What a MADF domain asks of a nanobody, one mutation at a time

The target is a MADF domain-containing protein from Obtectomera: MACSKEKEVLFNVLDLYRDMPYLWLKSHKDYSNQPLRTEGFRVLLEIYKTFDEKATVKTIKNKLMNMRTNANARFANELAAVFSRV
The starting nanobody, with residues numbered sequentially along the chain: QVQLVESGGGLVQAGGSLRLSCAASGSIFSFKFIGWYRQAPGKERELVAAIIKRGNIQYADSVKGRFTISRDNAKNTVYLQMNSLKPEDTAVYYCNFFFILRDLGNTEAYDYWGKGTPVTVSS

In silico complex, binder last:
């Protein structure tokens, strides 16, 4: 059961995550660029820690992976809209 | 390169107010994350307030309802209005701007930090 506070925080995390295709698009040339990945996940973690101050990088990685694995049309549409247009 | 200069810190009595400013030497319109952090002696730096790309705002629970983050793109400045200050708010406050450059097939991330402005709240 996702509380409204976590949903708000995750929405903000996802909003920024969309601009970091090197974190989720395996065909991206920087997909294996560890410095970019570390810095990107750091910023995402800082946002998420406003909900769960004990969160780690592993926490946010798992949360994002689970959302992608359990994605519905809404999540897929949000990603497509951000990256397929303008 | 972007340089950040914080101002507005100082000594204030509990219950008082301060407004911090963070002036950027270049445009802040394109930054993906604009945030205020604080670090009290002996503690880790923590995010206090942030503006995320589309203008969504996130606050730490400890400051919700008392602090307001805002920005003025024309002046390339970010503000933190701090009301109902408590001694627990005593810290050095830092502004942070995060930028992703995605032009020409290259990806670079830039993480800019100010030098910090000290805030002391006396009881």
């Amino acid at each position: 059961m996702a509380c409204s506070k976590e949903k708000e925080v995750l929405f903000n995390v996802l909003d920024l995550y969309r601009d970091m295709p090197y974190l989720w698009l395996k065909s991206h040339k920087d997909y294996s660029n560890q410095p970019l990945r570390t810095e990107g996940f750091r910023v995402l973690l800082e946002i998420y820690k406003t909900f769960d101050e004990k969160a780690t990088v592993k926490t946010i990685k798992n949360k994002l992976m689970n959302m992608r694995t359990n994605a519905n049309a809404r999540f897929a549409n949000e990603l497509a809209a951000v990256f397929s247009r303008v | 390169q972007v340089q950040l200069v914080e101002s507005g810190g100082g000594l204030v009595q509990a219950g008082g107010s301060l407004r911090l400013s963070c002036a950027a030497s270049g445009s802040i319109f394109s930054f993906k994350f604009i945030g205020w952090y604080r670090q009290a002696p002996g503690k880790e730096r923590e995010l206090v307030a942030a503006i995320i790309k589309r203008g969504n705002i996130q606050y730490a629970d400890s400051v919700k309802g008392r602090f307001t983050i805002s920005r003025d793109n024309a002046k390339n400045t970010v503000y933190l209005q701090m009301n109902s200050l408590k001694p627990e708010d005593t810290a050095v406050y830092y502004c942070n701007f995060f930028f992703i450059l995605r032009d020409l097939g290259n990806t670079e991330a830039y993480d800019y930090w100010g030098k910090g402005t000290p805030v002391t709240v006396s009881s």

Structures and outcomes here are computed, not measured: each mutation's effect is inferred from how a structure prediction model rates the interface it builds.

1. Were the binder to carry Y to F at position 59, how would it fare against the target relative to the baseline? Y59 sits in CDR2 and only grazes the target's T50. Prediction: about on par, so the baseline stays. F59 makes the same slight contact, while the binder's K53 now also rests on the target's L16. The hydroxyl that tyrosine loses was probably doing little here.

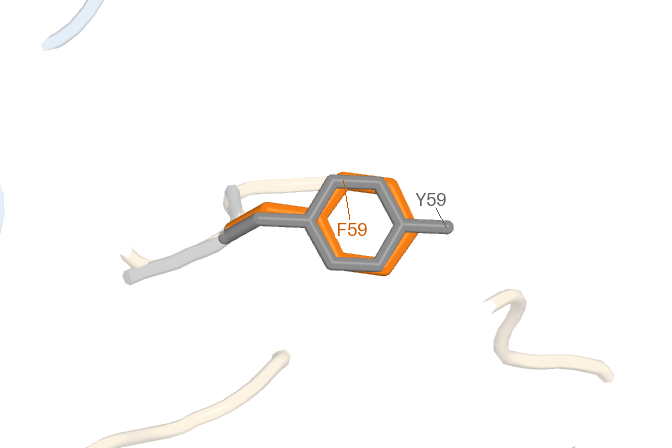
Y to F at position 59, with the old side chain gray and the new one orange; no target residue, which would be blue, is close enough to be drawn. These views use one predicted model apiece and draw its polar contacts as dashes; the text counts only contacts that most of the models share.

2. Good or bad for binding: A to L at position 109? A109, in CDR3, lightly brushes the target's helix residues L36 and E39. Prediction: bad, and the baseline is kept. L109 actually packs more fully against both residues, so the contacts don't explain the drop. The bulk of leucine may be hard to fit in this part of the loop.

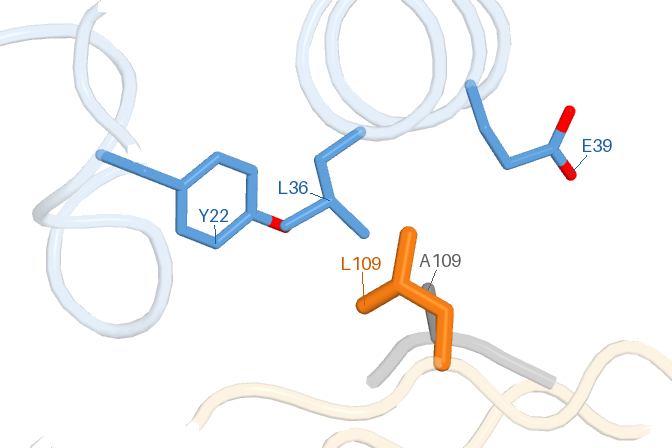
A to L at position 109, near the target's Y22, L36 and E39.

3. Is binding lost with F to I at position 98? F98, in CDR3, packs against M20, E39 and V43 of the target. Prediction: yes, binding declines, and the mutation is dropped. The model cannot place I98 with any confidence, so its contacts can't be read. Isoleucine is greasy too, but smaller and not aromatic, which may leave this patch poorly filled.

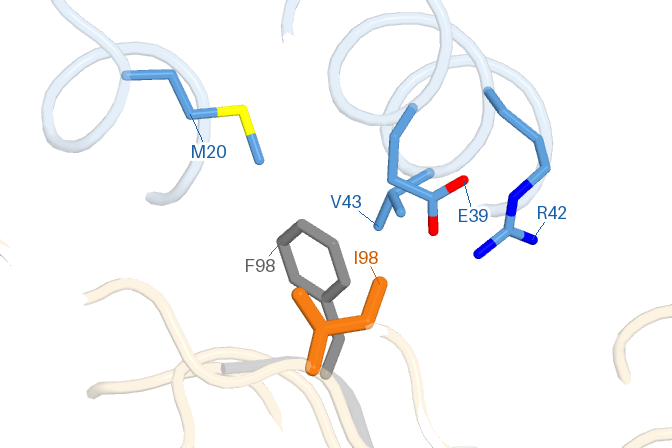
F to I at position 98, near the target's M20, E39, R42 and V43.

4. Would the R to S variant at position 54 be preferred over the baseline for engaging the target? R54, in CDR2, packs on D15 and forms a salt bridge with it, but also sits near the like-charged R18. Prediction: no; neither binds better, and the baseline stands. S54 has no lasting contact with the target, and the binder's I100 comes away from D19. Losing an attraction and a repulsion together may roughly cancel out.

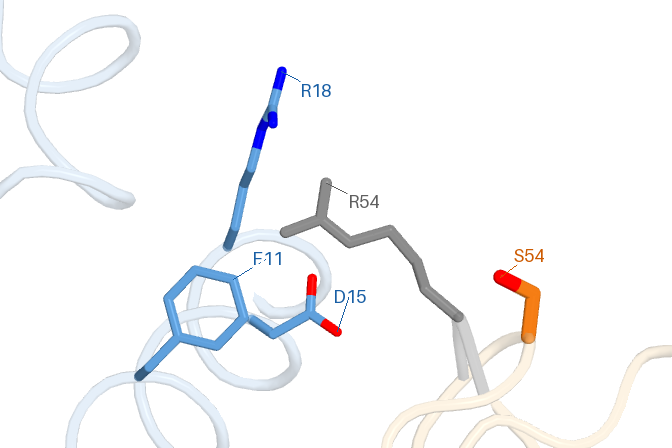
R to S at position 54, near the target's F11, D15 and R18.

5. How would the binder fare against the target, relative to the baseline, with Y to N at position 59? As before, Y59 has only a light touch on T50. Prediction: likely on par, with no change of baseline. N59 keeps that same faint contact. With so little at stake at this position, a smaller, more polar side chain seems as acceptable as an aromatic one.

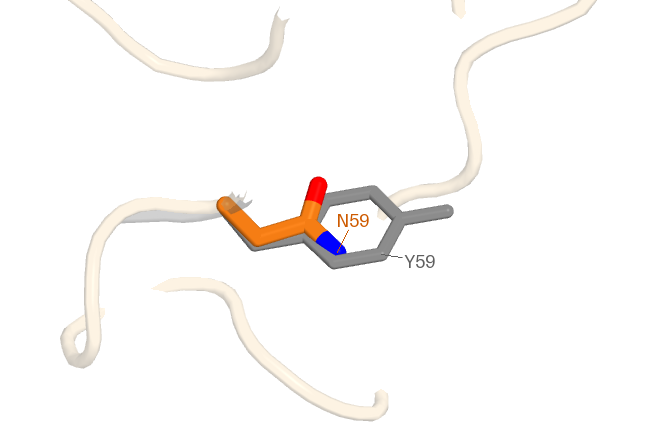
Y to N at position 59, where no target residue is close enough to be drawn.

6. Good or bad for binding: R to S at position 102? R102, in CDR3, skims the target's R18, D19 and P21 without settling on any of them. Prediction: good, and this design becomes the new baseline. S102 makes no steady contact, and I100 gives up its packing on D19, so the contacts show no obvious gain. One possible reason is the removal of a positive charge close to the target's R18.

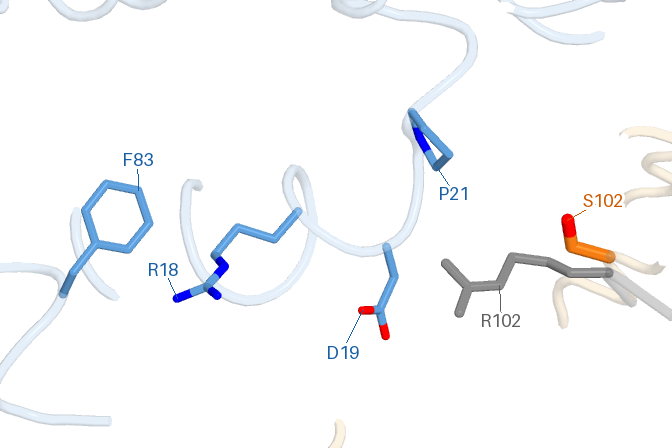
R to S at position 102, near the target's R18, D19, P21 and F83.

7. Is binding lost with F to S at position 33? F33, in CDR1, packs on V43 and I47, two greasy residues on a target helix. Prediction: yes, binding declines, and the baseline keeps its phenylalanine. S33 merely brushes L16. I100 picks up Y22, but K53 loses its packing, hydrogen bond and salt bridge at D15. A small polar side chain likely makes a poor partner for a greasy surface.

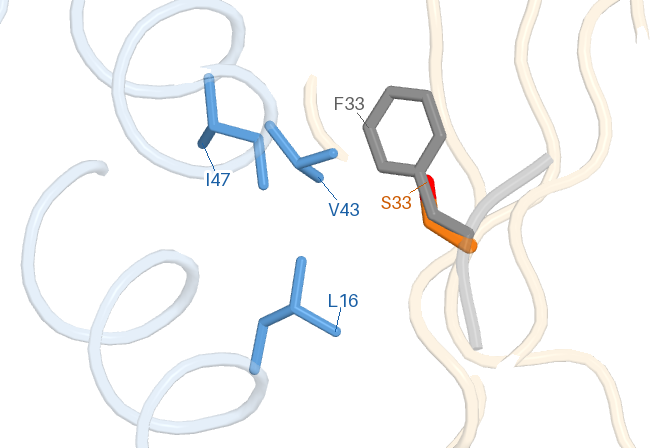
F to S at position 33, near the target's L16, V43 and I47.

8. Would the T to G variant at position 107 be preferred over the baseline for engaging the target? T107, in CDR3, packs on Y22 and L36 and hydrogen-bonds to D30 through both its side chain and its backbone. Prediction: no, the baseline binds better and is retained. G107 is left with glancing contact to D30 and L36. Glycine has no side chain to pack or hydrogen-bond with, which probably accounts for the loss.

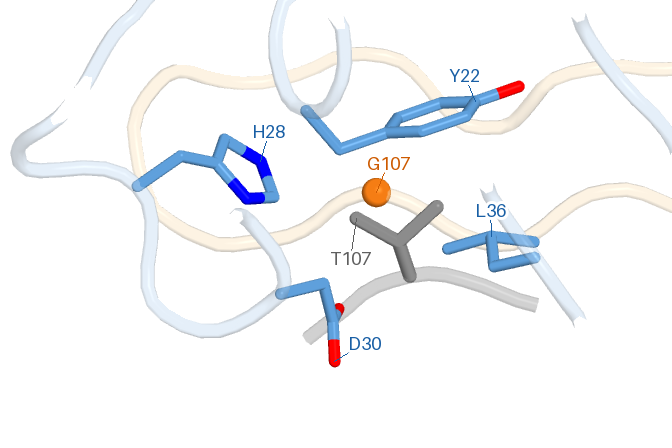
T to G at position 107, near the target's Y22, H28, D30 and L36.

9. Were the binder to carry D to Y at position 111, how would it fare relative to the baseline? D111, in CDR3, forms a salt bridge with R42 and packs on E39, despite sharing that residue's negative charge. Prediction: likely worse, so the mutation is not kept. Y111 packs on E39 and V43, and N56 gains a hydrogen bond to N12, but F98 loses its hold on E39. Tyrosine can't replace the salt bridge to R42, a likely cost.

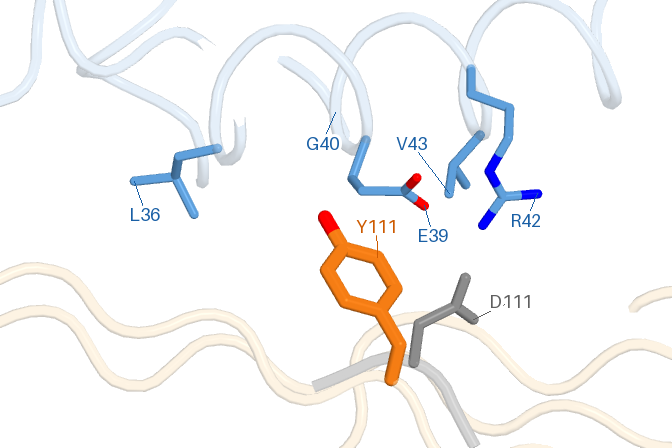
D to Y at position 111, near the target's L36, E39, G40, R42 and V43.

10. Good or bad for binding: I to R at position 52? I52, in CDR2, packs on N12 and I47 of the target. Prediction: bad, by a wide margin, and the baseline is unchanged. R52 gains a salt bridge with D15 and a hydrogen bond to N12, and Q58 adds contacts of its own. In exchange, K32 loses its salt bridge with D19 and K53 lets go of D15. A charged side chain seems ill suited to a spot held by a greasy one.

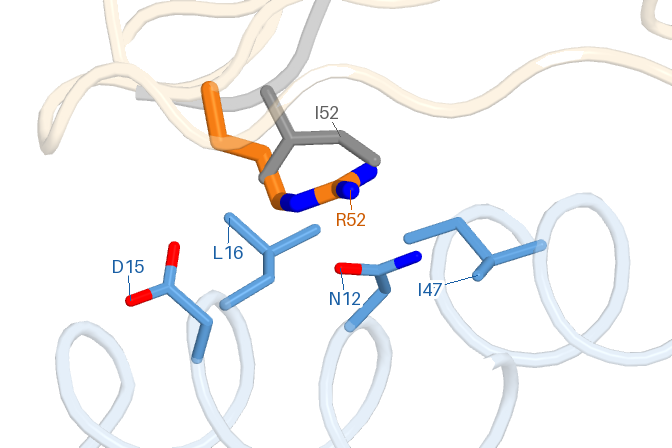
I to R at position 52, near the target's N12, D15, L16 and I47.

11. Is binding lost with I to L at position 52? This is the same isoleucine, resting on N12 and I47. Prediction: no, it's gained, and L52 joins the baseline. L52 packs on N12 and D15 instead. K32 and K53 give up the same contacts as in the previous design, but R54 now engages D15 more fully and reaches D19 with a salt bridge. Leucine stays greasy while changing shape, which may suit R54's new contacts.

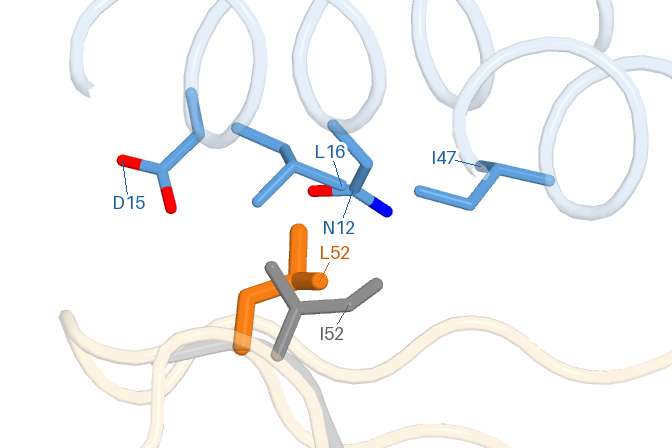
I to L at position 52, near the target's N12, D15, L16 and I47.

12. Would the N to I variant at position 106 be preferred over the baseline for engaging the target? N106, in CDR3, just reaches the loop residue D30. Prediction: no; neither binds better, and the baseline holds. I106 has no steady contact, while Q58 and A60 both gain contact with T50. The original contact was slight, so there was probably little to lose.

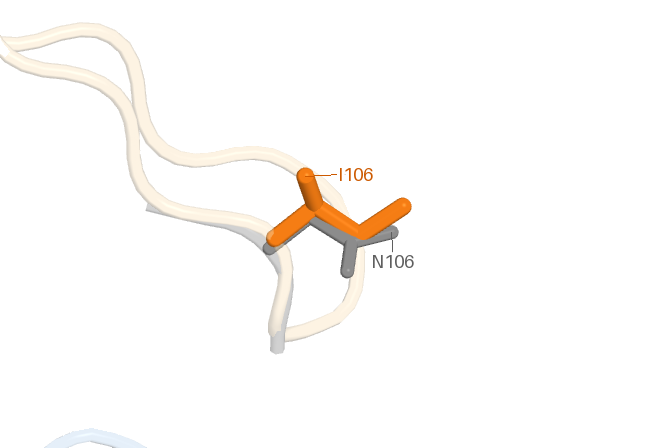
N to I at position 106, where no target residue is close enough to be drawn.

13. Were the binder to carry F to M at position 98, how would it fare relative to the baseline? F98 still packs on M20, E39 and V43. Prediction: likely worse, and phenylalanine remains in the baseline. M98 keeps M20 and V43 but loses E39. New contacts from the binder's E44 to K49 and G105 to K29 don't make up for it. Methionine is greasy but not aromatic, and that may be what's missing.

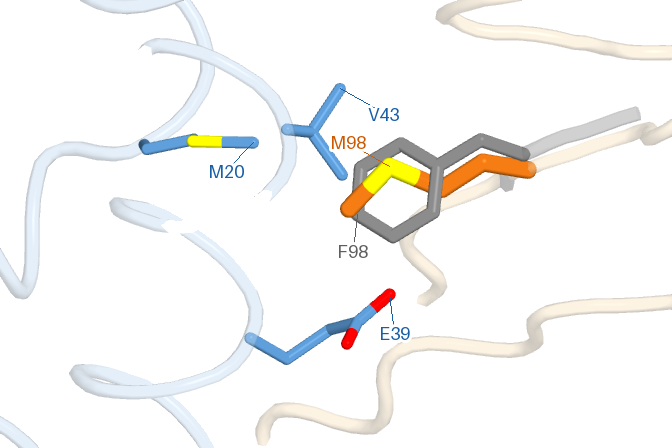
F to M at position 98, near the target's M20, E39 and V43.

14. Good or bad for binding: K to N at position 32? K32, in CDR1, packs on the target's D19, though its salt bridge there is gone from the current baseline. Prediction: good, and N32 is carried forward. N32 hydrogen-bonds to D19, while L47 loses its packing on I47. A short polar side chain may serve D19 better than a long charged one that isn't forming a salt bridge.

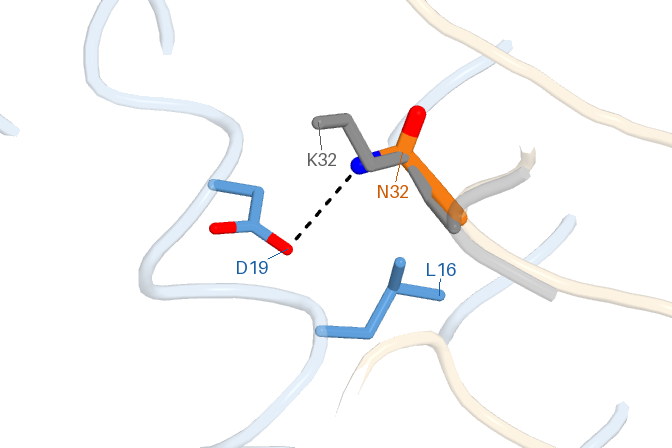
K to N at position 32, near the target's L16 and D19.

15. Is binding lost with E to T at position 108? E108, in CDR3, has a faint contact with L36. Prediction: no, it's preserved, without any gain, so the baseline doesn't move. T108 has no steady contact with the target. A charged residue beside greasy L36 was probably contributing little.

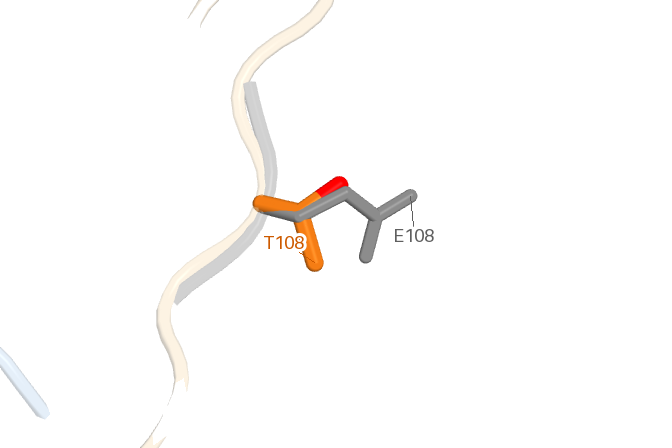
E to T at position 108, where no target residue is close enough to be drawn.

16. Would the R to F variant at position 54 be preferred over the baseline for engaging the target? R54 now does more than it did at the start: it has salt bridges with D15 and D19, a hydrogen bond to D15's backbone, and packing on D15 and R18. Prediction: no, the baseline binds better and stays. F54 finds no steady contact, and new ones elsewhere, such as L47 on I47, don't compensate. Phenylalanine has no charge to offer the two aspartates.

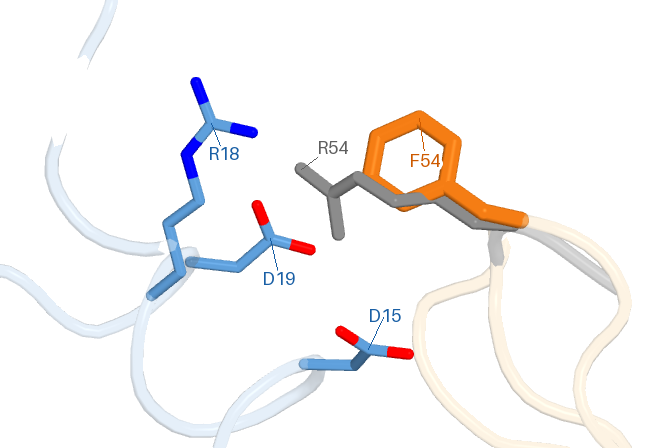
R to F at position 54, near the target's D15, R18 and D19.

17. Were the binder to carry L to V at position 52, how would it fare relative to the baseline? L52 packs on N12 and D15. Prediction: likely worse, and leucine stays. V52 still packs on D15 but not N12, and N56 loses its hydrogen bond to N12, although K53 gains a salt bridge with D19. Valine is greasy but shorter, so it probably reaches less of the target.

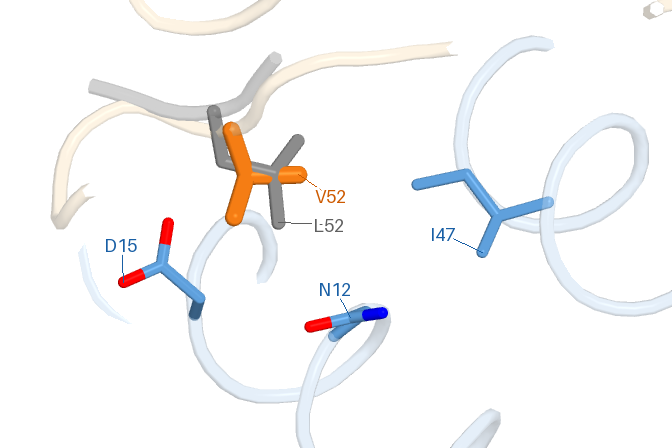
L to V at position 52, near the target's N12, D15 and I47.

The best design overall is the starting nanobody with three mutations: R to S at 102, I to L at 52 and K to N at 32. It is predicted to be far better than the start: QVQLVESGGGLVQAGGSLRLSCAASGSIFSFNFIGWYRQAPGKERELVAAILKRGNIQYADSVKGRFTISRDNAKNTVYLQMNSLKPEDTAVYYCNFFFILSDLGNTEAYDYWGKGTPVTVSS

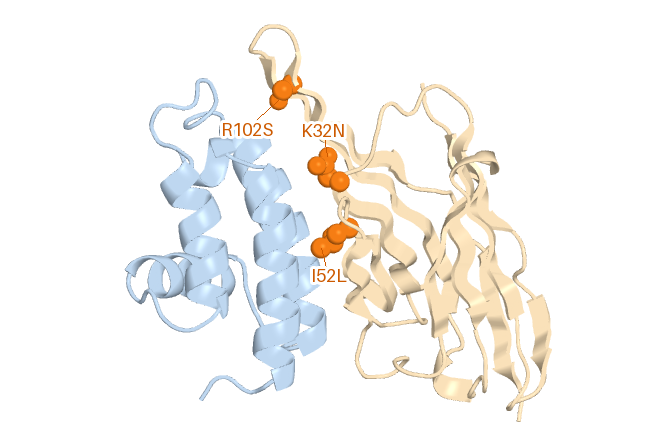
The whole final complex, with the target pale blue, the binder pale orange and the side chains that differ from the start shown as orange spheres.

What does this target want from a binder? The predictions favor greasy side chains against its helices. At 98, phenylalanine beats both isoleucine and methionine over M20, E39 and V43, so an aromatic looks best there. At 33, phenylalanine covers V43 and I47, and serine is a poor substitute. At 52, leucine is favored over isoleucine, and also over the shorter valine, while arginine is strongly disfavored.

Charge pays where it has a clear partner. D111 faces R42, and R54 faces D15 and D19. R54's value seems to depend on its surroundings: serine costs nothing there in the starting design, but phenylalanine hurts once L52 is in place. Near D19, a short polar N32 is preferred to lysine, and near R18 an arginine at 102 is best avoided, though the contacts only hint at why.

In CDR3, the predictions favor keeping threonine at 107, which holds Y22, L36 and D30, and a small residue at 109. Positions 59, 106 and 108 tolerate the changes tried, so they offer room to adjust other properties, but little sign of stronger predicted binding.